The target is dihydroneopterin aldolase from Gammaproteobacteria, an enzyme of folate biosynthesis. The site combines the faces of helices with neighboring loops, and the binder is a nanobody.

Target sequence: MTKTAITSLQIRQLELRVHLGWPDIERQHEQTVLLDADIFFPAPPKACTTDHLDDTLCYSALINALREYLQTRKFHLIEHLTHEIYQLIRSHLPVKSHLTVRVTKHPEIQGLTGGIQFSYSDD

Starting nanobody: EVQLVESGGGVVQPGGSLRLSCAASGSSIRFSLVAWYRQAPGKQRELVALIFRDNRTHSADSVKGRFTISRVNAKDTVYLQMNSLRPEDTALYYCYMFKGSEDFFKQYWGQGTLVTVSS

In silico complex, binder last:
Amino acid sequence: MTKTAITSLQIRQLELRVHLGWPDIERQHEQTVLLDADIFFPAPPKACTTDHLDDTLCYSALINALREYLQTRKFHLIEHLTHEIYQLIRSHLPVKSHLTVRVTKHPEIQGLTGGIQFSYSDD
Amino acid sequence: EVQLVESGGGVVQPGGSLRLSCAASGSSIRFSLVAWYRQAPGKQRELVALIFRDNRTHSADSVKGRFTISRVNAKDTVYLQMNSLRPEDTALYYCYMFKGSEDFFKQYWGQGTLVTVSS
């Protein structure tokens, strides 16, 4: 049992409109992917005790930055898309935070009802 | 205490240029993520440009090629050079800074500077 609280922030099922796909025709059109992210902080954020907005992650700014960053880019592979999302979220976190990013796409493949998900995580 | 103060806004004709400044006091901007956001009436705040702690930059698609973010660490100041301004660029422009240490972080917003593009 640790002496400090374990704290996390989760983004769950965020819809992102992206240009993704190896075939040109798939990539030309926007598709919706789902983002899940798990952020474990190295110490409880100061907002836990201060209740100040400055001491916590501004979710609306982060989500807007994600959307603006992604809409200027095209991706062949879900692996690269996930890595780019990881990099942007990572830039908004303390150095010692543990981040896991998962991106889900839903290709039209018979029987594949849950989609394909790629996960990129810190050690 | 850390404060971000924006300046350089004003009224300008379409096609004109403005340079916004964001001066940080009480903190160095070195190794910080800094960004410009804007908010037009009735719209959500949106990212305009971002400069990462390693000085890589990104501009939103709507301003790509027209706006350039830069920083001068010795002055603790970030700039937004806005060229070829259009009426749709009219908004309140906010400076944002994320400052992270190994274990903790803080986020700062300025109060904004108004840019009006009209004939």

Residues are numbered sequentially along each chain, not by an antibody scheme, and all mutations are in the binder. The structures are models, so every effect on binding is a prediction rather than a measurement.

At the start, the binder's CDR2 and framework lie against the target helix bearing A61, E68, Y69 and T72. Binder L33 and F98 meet target H92 on another helix, while CDR3 follows the target loop from D54 to C58 and reaches P94 and K96.

The first design, F98Y/F105Q/K106R, is predicted to destabilize the complex greatly. In the starting binder, F98 rests against target H92 and L93, F105 fills a patch including target F41, L57 and P94, and K106 forms a salt bridge with target D55. The variant has no reliable pose, so the responsible mutation cannot be identified.

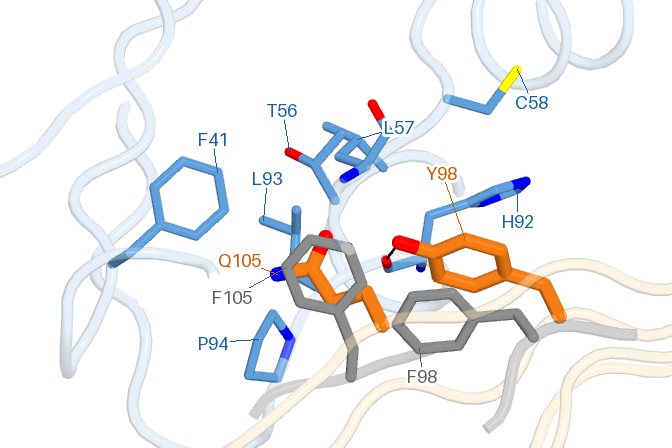
F105Q and F98Y near target F41, L57, H92 and P94, with old side chains gray, new ones orange and target residues blue. The close-ups each come from a single predicted structure, whose polar contacts are dashed; the text follows the consensus of the predictions, so the two can differ.

With F98Y/G100A/Q107P, predicted binding is greatly improved. In CDR3, Y98 keeps target H92, exchanges L93 for L57 and hydrogen-bonds to the C58 backbone, presumably through its new hydroxyl. A100 reaches target L93, where glycine had no steady contact. P107 gives up glutamine's hydrogen bonds to the target loop and sits against C58 and A61. The pose shifts too: binder Y37 now hydrogen-bonds to target E68, and binder E46 no longer crowds that like charge. Any of these may contribute, and all three mutations are carried forward.

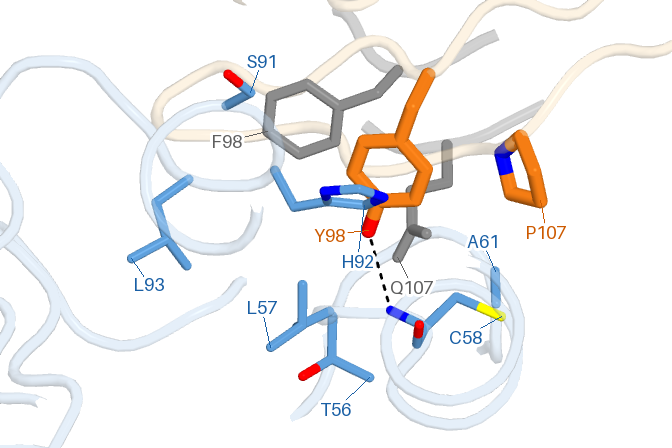
F98Y and Q107P with target T56, L57, C58, A61 and H92.

L33F/Y98N/F105I is predicted to be highly damaging against this new best design, and it cannot be placed with confidence. In CDR1, phenylalanine adds bulk where L33 meets target S91. Asparagine is probably too short to span target C58 and H92 as Y98 does, and a branched isoleucine replaces the ring lying along target L57 and P94.

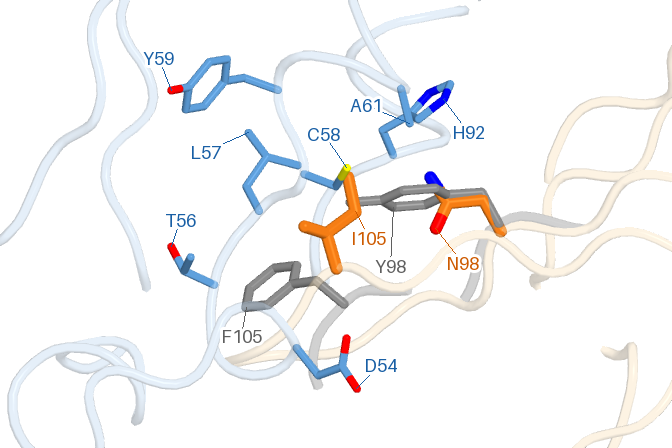
F105I and Y98N laid onto the earlier pose, near target D54, L57, C58 and H92.

Predicted binding also falls sharply with Y98A/E102Q/F105H. Alanine removes both the ring and the hydroxyl of Y98, glutamine neutralizes a residue touching target P42, and histidine replaces F105 beside target L57. Losing the tyrosine is a plausible cause, but the model settles on no pose that could confirm it.

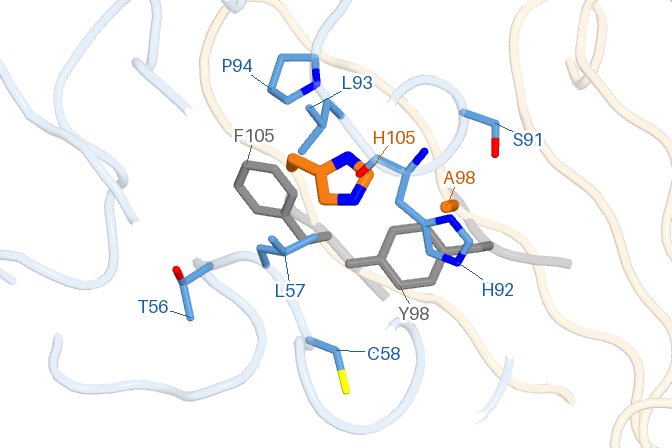
F105H and Y98A beside target L57, C58, H92 and P94.

H58T/D103Y is predicted to destabilize the complex strongly. In CDR2, H58 lies against target Y69 and R73 and hydrogen-bonds to T72. The smaller threonine keeps Y69 but moves its hydrogen bond to R73. Binder D103 contacts target K46, whereas tyrosine only grazes it and lacks the complementary charge. Binder D61 also loses target T72, so a looser hold on that helix may be part of the cost.

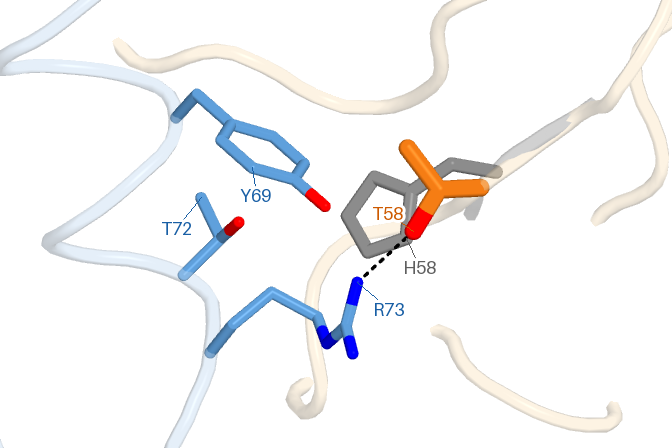
H58T with target Y69, T72 and R73.

For L50I/Y98F/A100V, predicted binding is reduced. Binder I50 touches target Y69 as leucine did, and V100 extends alanine's contact with target L93 to H92 and P94. F98 keeps target H92 but loses L57 and the hydrogen bond to C58, while binder R53 leaves target S91. The extra nonpolar contact apparently fails to repay these losses.

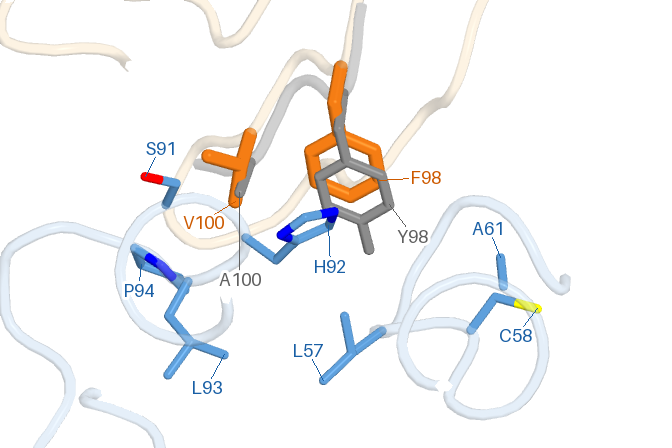
Y98F and A100V among target L57, C58, H92, L93 and P94.

F104Y/F105W greatly reduces predicted binding. Binder F104 only brushes target D54, and tyrosine finds no steady partner. W105 still covers target F41, T56, L57 and P94, but loses D55 and the backbone hydrogen bond with D54. Binder Y37 and L47 also lose target E68, suggesting that the larger ring may unseat the nanobody.

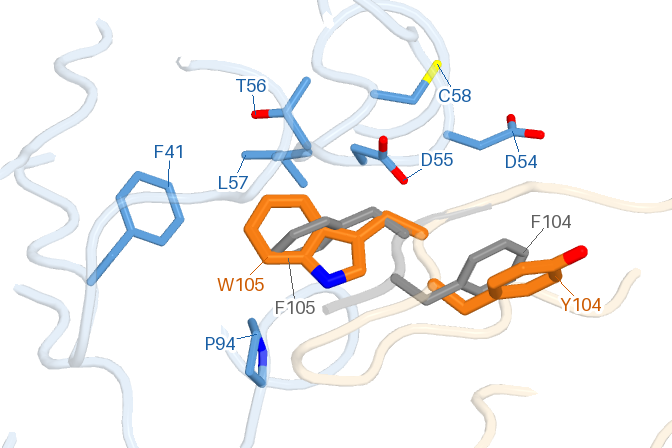
F105W and F104Y near target F41, D54, L57 and P94.

The CDR2 pair R53T/D54N is predicted to be advantageous. T53 gives up arginine's hydrogen bond to the target L93 backbone, but keeps the backbone bond to S91 and adds another to that serine. N54 hydrogen-bonds to target Q87, which aspartate hardly reached. Short, neutral polar groups seem to suit this helix face, although the two effects cannot be separated. Both mutations join the best design so far.

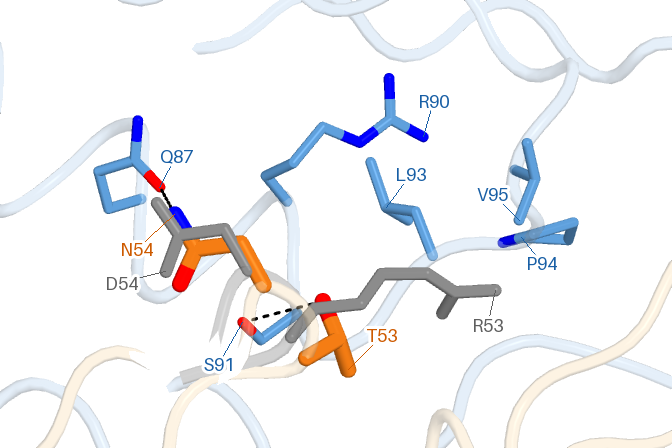
R53T and D54N with target Q87, R90, S91 and L93.

F52W/Y96H/D103Y is predicted to be very damaging and leaves the binding mode unresolved. Binder F52 fits among target Y69, Q87 and L88, where tryptophan may be too large. Binder Y96 has only marginal contact with target A61 and H92, and D103Y again removes the acid beside target K46.

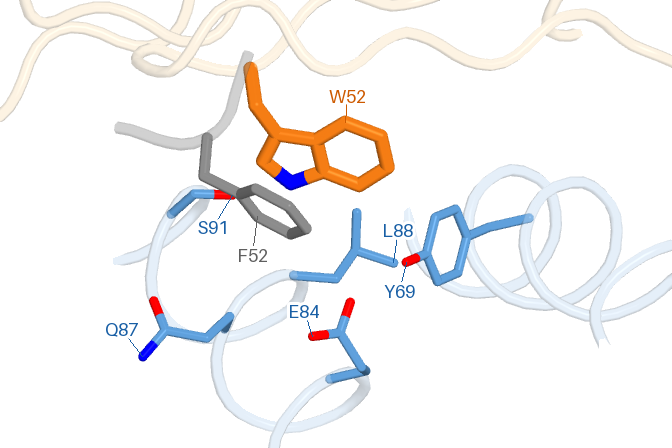
F52W among target Y69, E84, Q87, L88 and S91.

F31G/F104L/F105Q is predicted to stabilize the complex. Binder position 31 has no steady target contact before or after, and L104 is as peripheral as phenylalanine was. Q105 loses target F41 and D55 but retains T56, L57, P94 and the backbone bond with D54, and adds a hydrogen bond to the L57 backbone. Glutamine plausibly suits a loop offering both nonpolar surface and free backbone groups. Since F105Q was also in the first design, its effect may depend on the surrounding residues or the pose. All three mutations are kept.

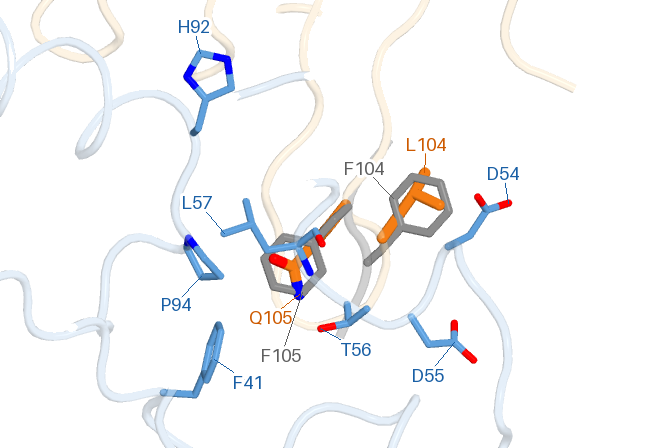
F105Q and F104L near target F41, D54, T56, L57 and P94.

Against that updated design, R56S/Y98I/D103E lowers predicted binding sharply, with no dependable pose. Serine cannot reproduce the salt bridge from binder R56 to target E84, and isoleucine cannot supply the hydrogen bond from Y98 to target C58. Binder D103 is by now at the fringe of the interface, making it a less likely cause.

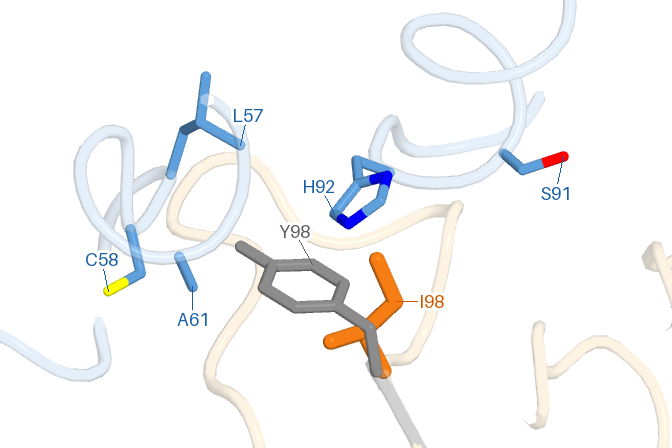
Y98I laid onto the earlier pose, beside target L57, C58, A61 and H92.

L33Y/E102D/D103E is predicted to destabilize the complex severely, and its placement is uncertain. The two CDR3 acids make little target contact and keep their charge. Suspicion therefore falls on the tyrosine, which may crowd target S91 and H92 where leucine fits.

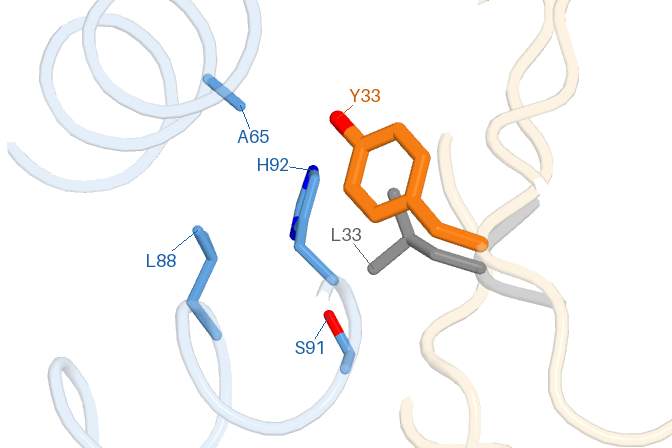
L33Y near target A65, L88, S91 and H92.

With L50F/R56V/A100M, predicted binding is much reduced and no convincing complex emerges. Valine removes the charge that pairs with target E84. The other mutations enlarge binder L50, which skims target Y69 and L88, and A100, which nestles against target H92 and L93. Crowding or the lost salt bridge could account for the result.

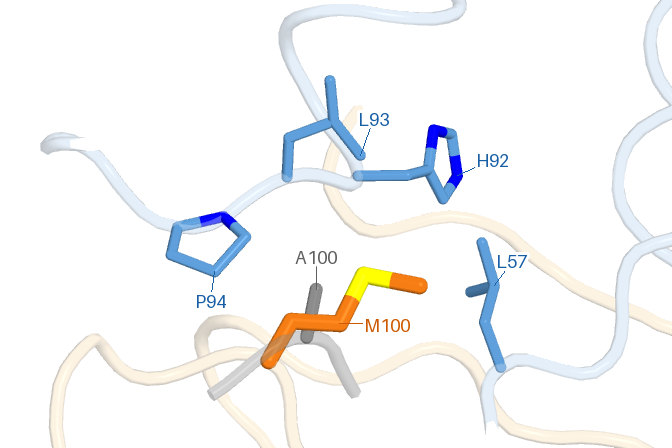
A100M with target L57, H92, L93 and P94.

N54D/Y96I/P107G is predicted to be strongly damaging. It restores the aspartate that scarcely reached target Q87, removes the ring of binder Y96, and replaces the rigid proline against target C58 and A61 with flexible glycine. The variant has no trustworthy pose. Earlier designs docked with that aspartate, so it is unlikely to be the whole explanation.

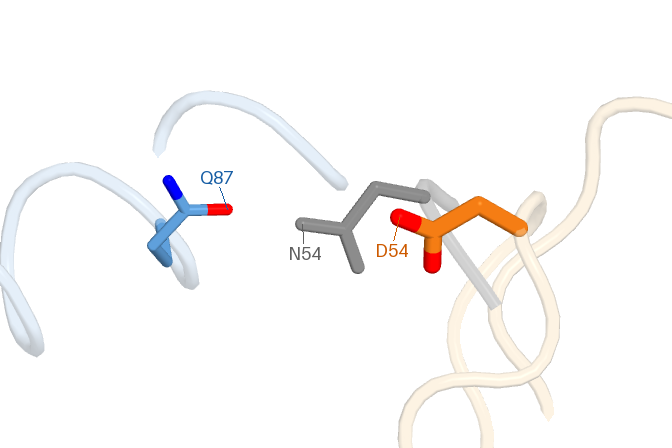
N54D laid onto the earlier pose, beside target Q87.

Predicted binding drops steeply for L33I/T53I/Y98N, again without a settled pose. I33 changes the branching next to target S91 and H92, I53 lacks threonine's hydroxyl for bonding to S91, and N98 removes the ring between target C58 and H92. All three could disturb the hold on the same end of that helix.

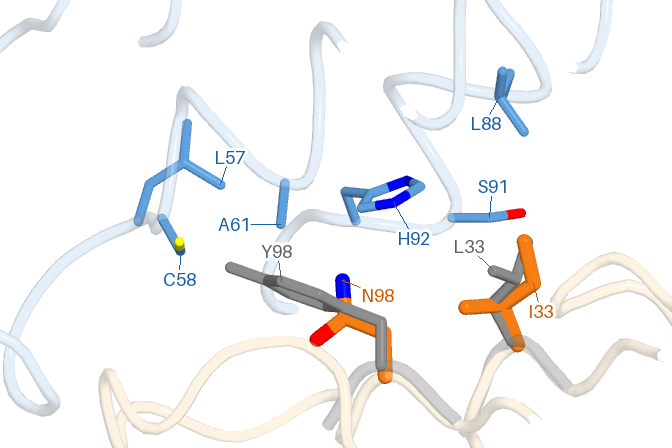
Y98N and L33I laid onto the earlier pose, near target C58, A61, S91 and H92.

L33S/F52N/Y98S is predicted to be highly damaging, and the model cannot position it reliably. Small polar residues replace three large side chains that together cover target C58, A61, Y69, L88, S91 and H92, probably stripping much of the buried surface.

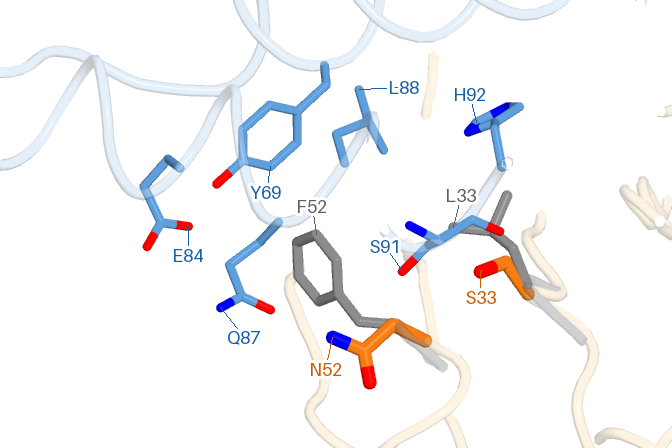
F52N and L33S laid onto the earlier pose, near target Y69, L88, S91 and H92.

The best design overall carries F31G/R53T/D54N/F98Y/G100A/F104L/F105Q/Q107P. Its predicted binding is greatly improved over the start, and its interface is modeled with confidence.

Final nanobody: EVQLVESGGGVVQPGGSLRLSCAASGSSIRGSLVAWYRQAPGKQRELVALIFTNNRTHSADSVKGRFTISRVNAKDTVYLQMNSLRPEDTALYYCYMYKASEDLQKPYWGQGTLVTVSS

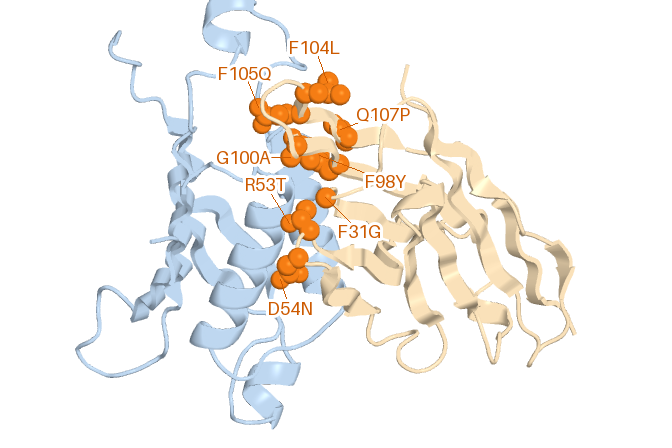
The final complex, with the target pale blue, the binder pale orange and side chains that differ from the start as orange spheres.

The predictions favor a binder that bridges the two target helices and the D54 to C58 loop, though the mutations were tested in groups and individual preferences remain inferences. Binder position 98 has the most support: tyrosine lies against target H92 and bonds to the C58 backbone, and every design replacing it fares worse. Around it, the models favor compact nonpolar residues, with L33 and A100 at target H92 and P107 at target C58 and A61. Binder F52 supplies a ring between target Y69 and L88, and position 105 accepts phenylalanine or, in the later background, a glutamine that bonds to the target L57 backbone.

The favored polar partners are binder T53 for target S91, N54 for Q87, R56 for E84 and H58 for T72. The binder's framework also contributes, with Y37 and R45 pairing with target E68 and L47 lying along the same helix. The predictions argue against larger side chains at binder positions 33, 52, 100 and 105, against removing the charge at 56, and against trading the central nonpolar residues for small polar ones.